# A nanobody against a Zoopagales COX assembly mitochondrial protein

Target sequence: MHTLTRQEEEQLLTEFQKRARKHCDPAIKAFADCATGRTVSVIWACRPLQREMNACLKSYGESGELERMKLELLRQKRARAAAASQASTAETRSE

Starting nanobody: EVQLVESGGGVVQPGGSLRLSCVASRIFLDILVIAWYRQTPGNQRDWLATIFPFFPAKYADSVKGRFTVSRDNAKNTVYLQMNSLRPEDTALYYCRDEDEDYWGQGTLVTVSS

The two are predicted to dock like this:
Amino acid sequence: MHTLTRQEEEQLLTEFQKRARKHCDPAIKAFADCATGRTVSVIWACRPLQREMNACLKSYGESGELERMKLELLRQKRARAAAASQASTAETRSE
Amino acid sequence: EVQLVESGGGVVQPGGSLRLSCVASRIFLDILVIAWYRQTPGNQRDWLATIFPFFPAKYADSVKGRFTVSRDNAKNTVYLQMNSLRPEDTALYYCRDEDEDYWGQGTLVTVSS
């Protein structure tokens, strides 16, 4: 239980993405409102809102939150493994 | 600072398919606006498609229906799936972080019989 599995990393990244979306929701919504119904013009007309959305997301991504989430998940895995080992030991002793 | 590396180019016959990759070395996967461009010798780079965080991708009319952009956050990779390739799709293909003012080396796609 020293590292995350690939599946656990994917789940972690999905949860991180969900938190980043919630954190930056006003900027994301502003861009989406501008971009809805546009085609090529989104590249030019919504550029400032795109930049504001990206700035928020990049700032959140650089906050260290993903690393903190990773460490917490690893801590939870260790705790579950320790609890399972203690339960197994207790069952053996009661016999 | 994000660095993007294109790959997956090669030689393919008309009507064939290729999938190009755009790999970031340091990416927070849900945050980049990534665009694909292509360039033939002596011409300007042509915009092809853009993938946005939390919003549907946009495509140039010349590739709509044939090319699809997608993202794999676990691999820090954006893909360009190119189907029904034509000789006029022969070009050097680039991916770009739209907030940065730099271009990579590109990956060469040649469509010929």

The site is mostly helical. The nanobody's CDR1 lies against target Gln17, Leu57 and Lys58, CDR2 reaches target Phe31 and its neighbours, and the acidic CDR3 pairs with target Lys58. Numbering is sequential along each chain, not by an antibody scheme.

All structures, and every gain, loss or tie described here, are computed rather than measured. Each candidate is compared with the parent sequence, the best design up to that point.

## The CDR1 and CDR2 contact patches

The first candidate combines Asp30 to Ser in CDR1 with Phe55 to Met in CDR2. Predicted affinity holds about level, and neither is kept. Ser30 meets target Gln17 as Asp did. Met55 retains target Phe31 but gives up Ala32 and Ala35, which the ring also covered.

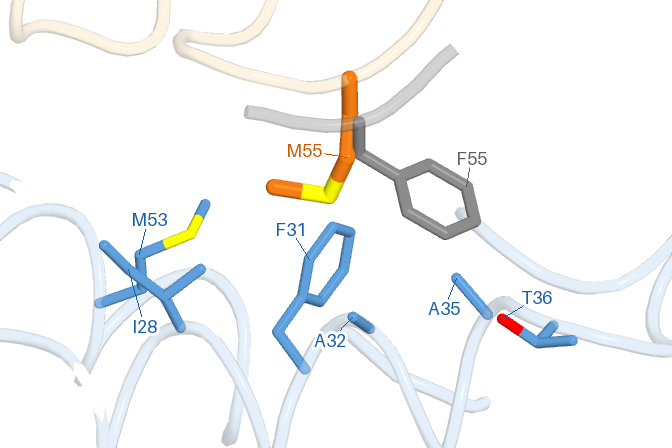
Phe55 to Met near target Phe31, Ala32 and Ala35, with the old side chain gray, the new one orange and target residues blue. These views use one predicted model apiece and draw its polar contacts as dashes; the text counts only contacts that most of the models share.

With Phe55 to Ala alone, predicted affinity falls. No reliable binding pose emerges, plausibly because a methyl group cannot reach target Phe31 as Phe and Met do. Phe55 stays.

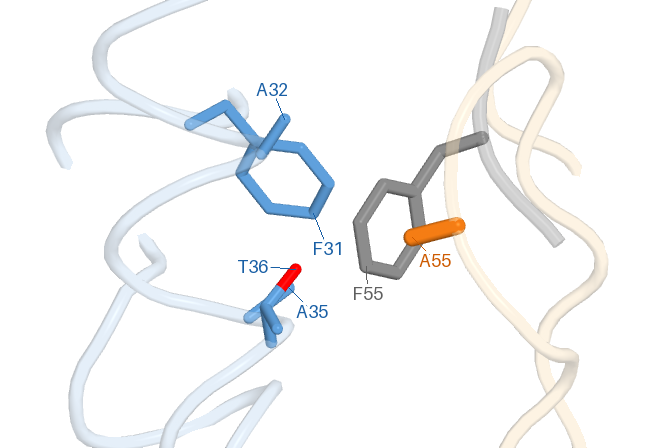
Phe55 to Ala, with target Phe31, Ala32, Ala35 and Thr36.

Ile31 to Phe, in CDR1, raises predicted affinity. Ile lay against target Leu57 and Lys58, whereas the ring spans Phe16, Ala20, Leu57 and Gly61. It appears to fill a broad nonpolar patch where the small Ala and Gly leave room. This becomes the parent sequence.

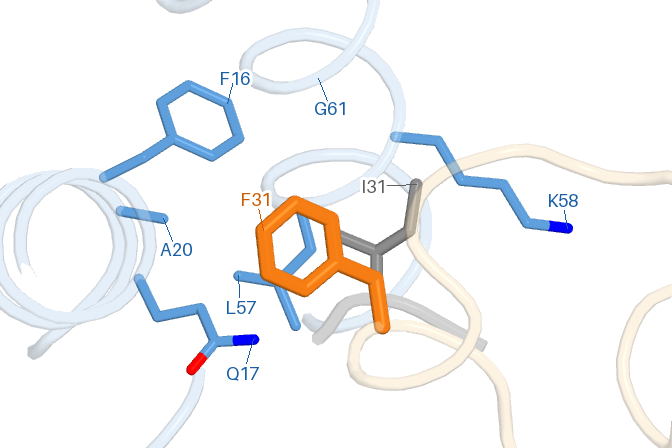
Ile31 to Phe, with target Phe16, Ala20, Leu57 and Gly61.

For Phe52 to Leu, in CDR2, predicted affinity falls sharply. The original ring rests on target Phe31, and with Leu the pose becomes uncertain. Hydrophobicity alone seems insufficient here, and Phe52 is retained.

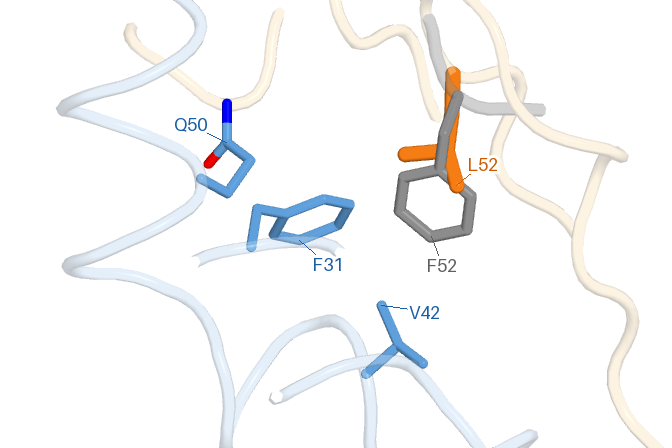
Phe52 to Leu, with target Phe31, Val42 and Gln50.

Pairing Leu32 to Met with Phe55 to Gly lowers predicted affinity, and both are dropped. Leu32 only grazed target Lys58, while Phe55 covered target Phe31, Ala32 and Ala35. The candidate has no dependable pose. Losing the ring is the likelier cause, given the Ala result, though this pair cannot prove it.

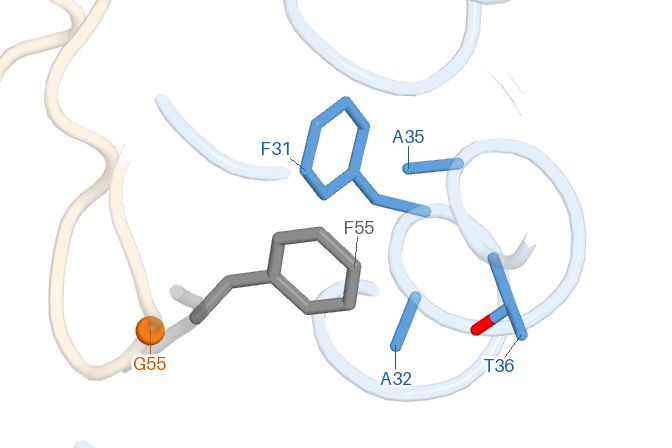
Phe55 to Gly, laid onto the parent's pose, with target Phe31, Ala32, Ala35 and Thr36.

Next comes Phe55 to Tyr, and predicted affinity rises. The ring keeps the same packing, while the residue gains hydrogen bonds to target Thr36, including its backbone. The hydroxyl probably suits this polar edge of the patch. Tyr55 is carried forward.

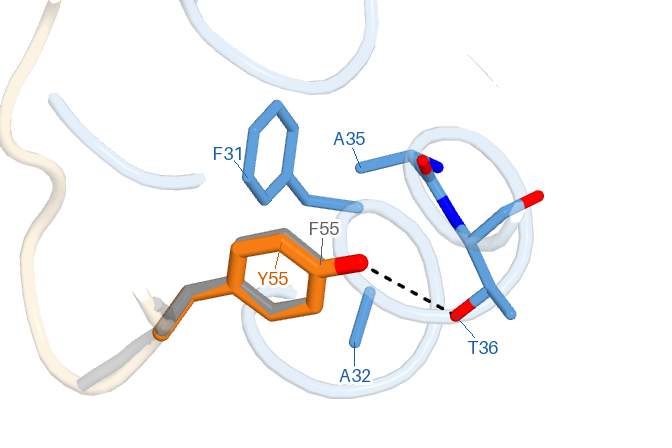
Phe55 to Tyr, with target Phe31, Ala32, Ala35 and Thr36.

Asp30 to Met with Leu32 to Phe raises predicted affinity, and both enter the parent sequence. Met30 gives up Asp's hydrogen bond to target Gln17 but packs against both Gln17 and Phe16. Phe32 rests on target Lys58, which Leu only brushed. The added packing seems to outweigh that lost bond and a lost salt bridge from binder Glu100 to target Lys58, but neither substitution can be credited separately.

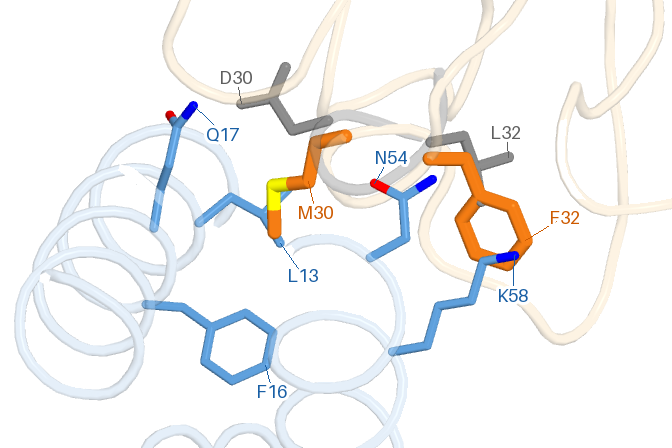
Asp30 to Met and Leu32 to Phe, with target Phe16, Gln17, Asn54 and Lys58.

When Met30 to Phe accompanies Phe31 to Leu, predicted affinity falls. Position 30 keeps its partners, but Leu31 holds only target Leu57, losing Phe16, Ala20, Tyr60 and Gly61. Binder Phe28 also leaves target Gly61. The contacts point toward position 31 as the cause, and neither change is kept.

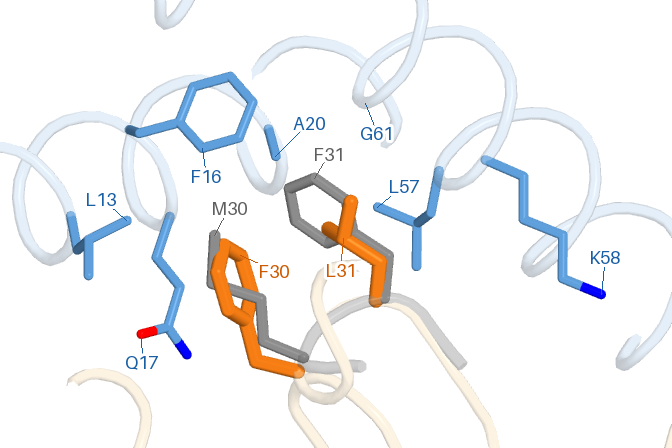
Met30 to Phe and Phe31 to Leu, with target Phe16, Gln17, Ala20 and Leu57.

## CDR2's flank and the aromatic core

Tyr59 to His, in CDR2, leaves predicted affinity essentially unchanged. Tyr barely reached target Thr39 and His has no lasting contact, so little seems at stake. Tyr59 remains.

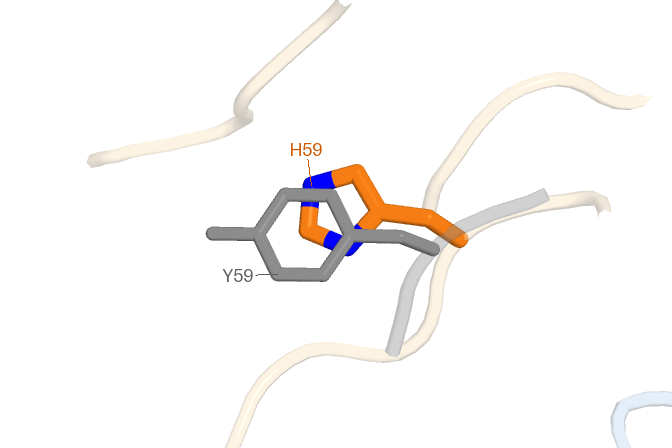
Tyr59 to His, with no target residue close enough to draw.

Combining Phe31 to Met and Phe52 to Met produces a large fall in predicted affinity, and both are discarded. Met31 keeps target Phe16, Ala20 and Leu57 but loses Tyr60 and Gly61, and Met52 still touches target Phe31. Binder Phe28 loses target Phe16 and Gly61, while binder Met30 gains target Leu13. Flexible chains may fit these surfaces less well than flat rings, though the two effects cannot be separated.

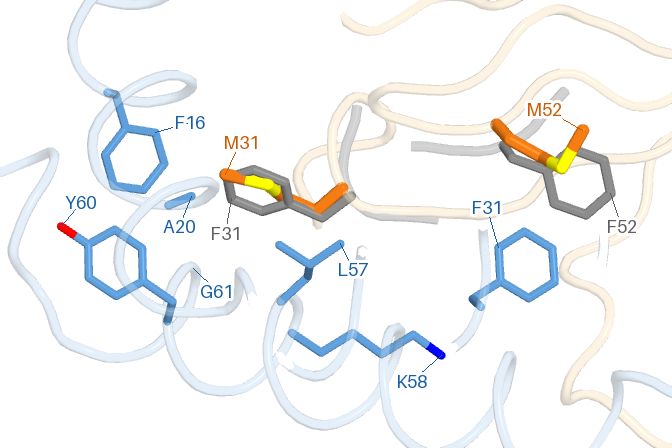
Phe31 to Met and Phe52 to Met, with target Phe16, Ala20, Phe31 and Leu57.

With binder Lys58 to Ile, in CDR2, predicted affinity rises. Lys donated hydrogen bonds to the target backbone at Ala35 and Arg38, whereas Ile packs against target Ile43. Binder Phe52 gains target Gln50, and binder Tyr55 loses its bonds to target Thr36. Nonpolar packing may be worth more here than polar bonds that compete with water. Ile58 joins the parent sequence.

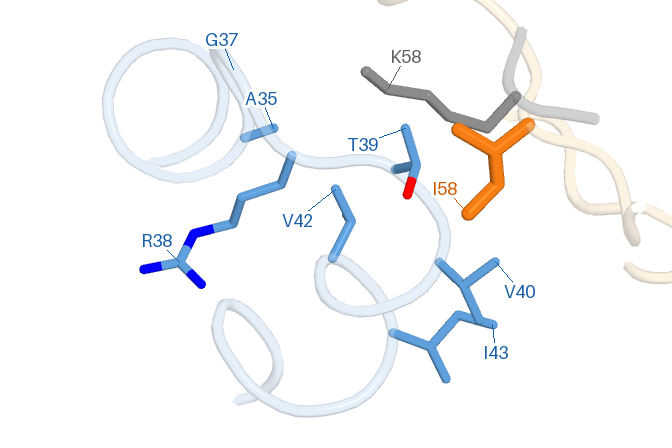
Binder Lys58 to Ile, with target Ala35, Arg38, Val42 and Ile43.

## CDR1 along the helices

Phe28 to Tyr together with Phe31 to Asp sends predicted affinity steeply down. Tyr28 retains target Leu66 but loses Phe16 and Gly61. Asp31 trades all the ring's packing for a hydrogen bond to target Gln17. A carboxylate is probably costly beside this nonpolar patch, although Tyr28 may share the blame. Both Phe residues stay.

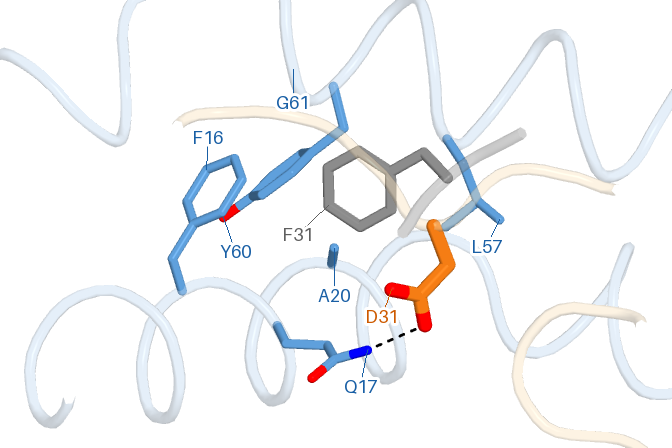
Phe31 to Asp, with target Phe16, Gln17, Ala20 and Leu57.

Predicted affinity falls for Phe31 to Val with Phe32 to Leu. Leu32 still meets target Lys58, but Val31 reaches only target Leu57, much as Leu did at that position. New contacts from binder Ile58 to target Val42 and binder Glu98 to target Arg47 apparently fail to compensate. The parent sequence stands.

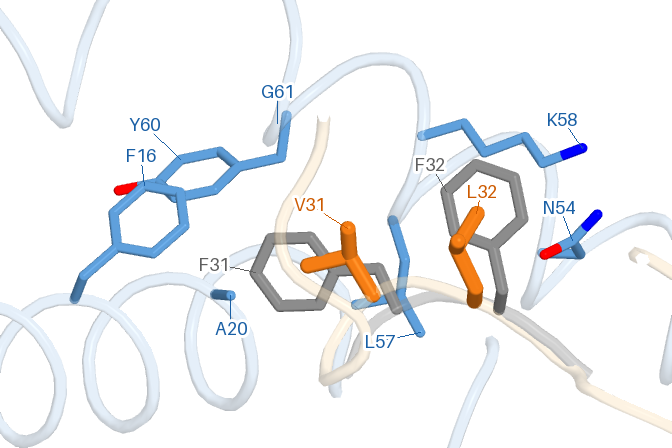
Phe31 to Val and Phe32 to Leu, with target Phe16, Ala20, Leu57 and Lys58.

## Around target Gln50 and Asn54

Glu100 to Gly, in CDR3, makes no real difference to predicted affinity and is not adopted. Neither residue has a stable target contact in this background. Binder Val33 loses its packing on target Asn54, at no evident cost.

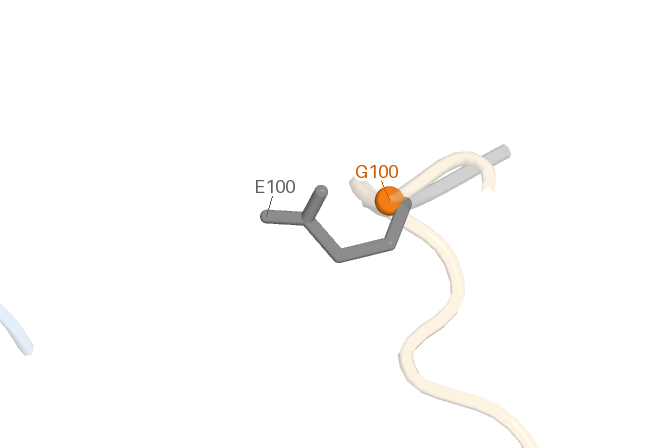
Glu100 to Gly, with no target residue close enough to draw.

Phe52 to Tyr leaves predicted affinity about where it was. Both rings contact target Phe31, Val42 and Gln50, and binder Val33 again loses target Asn54. Set beside the Leu result, this suggests that the ring matters and the hydroxyl adds little. Phe52 stays.

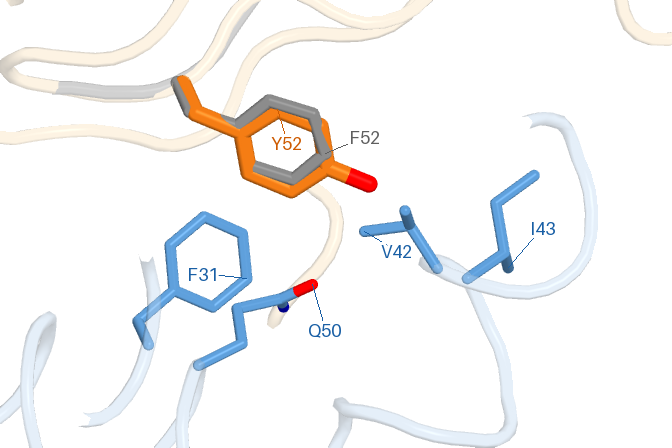
Phe52 to Tyr, with target Phe31, Val42, Ile43 and Gln50.

With Pro53 to Ala and Tyr55 to Gly, both in CDR2, predicted affinity falls a long way. Pro sat against target Met53 and Leu57, whereas Ala only skims Gln17 and Leu57. Gly55 loses Tyr's packing and its hydrogen bond to the target Ala35 backbone, and binder Val33 leaves target Asn54. Both substitutions remove surface and may loosen the loop, so either could contribute. Neither is kept.

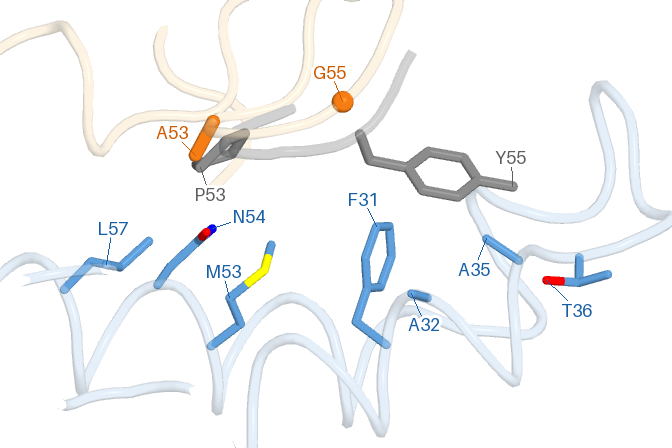
Pro53 to Ala and Tyr55 to Gly, with target Phe31, Ala35, Met53 and Leu57.

Val33 to Thr in CDR1, combined with Glu100 to Gly, raises predicted affinity, and both are kept. Thr is close to Val in shape and still packs on target Gln50, but it turns the contact with target Asn54 into a hydrogen bond. Binder Pro53 gains target Asn54, and binder Asp99 gains a salt bridge to target Arg51. Gly100 makes no steady contact and was neutral alone, so Thr33 probably accounts for the gain.

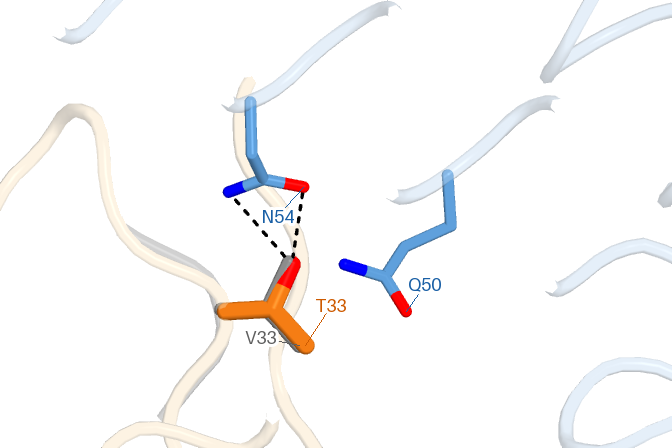
Val33 to Thr, with target Gln50 and Asn54.

## What this target wants

That candidate is the best overall, with predicted affinity far above the start and a confidently modelled interface. It carries Met30, Phe31, Phe32, Thr33, Tyr55, Ile58 and Gly100.

Final nanobody: EVQLVESGGGVVQPGGSLRLSCVASRIFLMFFTIAWYRQTPGNQRDWLATIFPFYPAIYADSVKGRFTVSRDNAKNTVYLQMNSLRPEDTALYYCRDEDGDYWGQGTLVTVSS

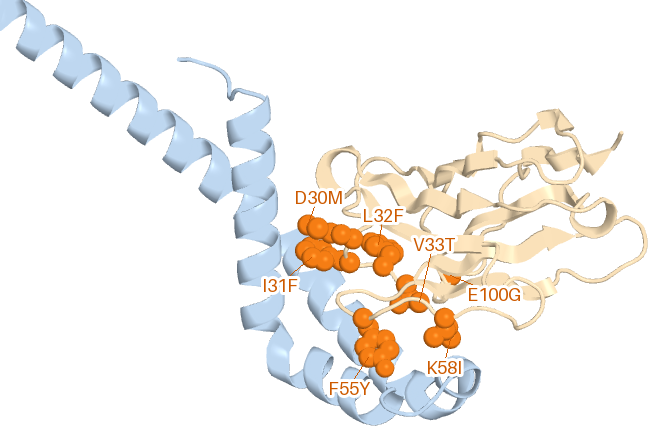
The final complex, with the target pale blue, the binder pale orange and side chains that differ from the start as orange spheres.

The predictions favor aromatic rings at three binder positions: Phe31 across target Phe16, Ala20, Leu57 and Gly61, and Phe or Tyr at 52 and Tyr55 around target Phe31. They also favor nonpolar Ile58 against target Ile43, the Met30 and Phe32 pair, and a small hydrogen-bonding residue at 33 facing target Asn54.

Binder Phe28, Trp47, Pro53 and Phe54 supply further packing, and Asp97 and Asp99 pair with the target's basic residues, though none is varied alone. Positions 59 and 100 tolerate the substitutions tried.

The predictions argue against Leu at 52 and very small residues at 55, and every candidate that replaces binder Phe31 fares worse. Polar groups look most useful where they add a hydrogen bond while preserving the packing around them.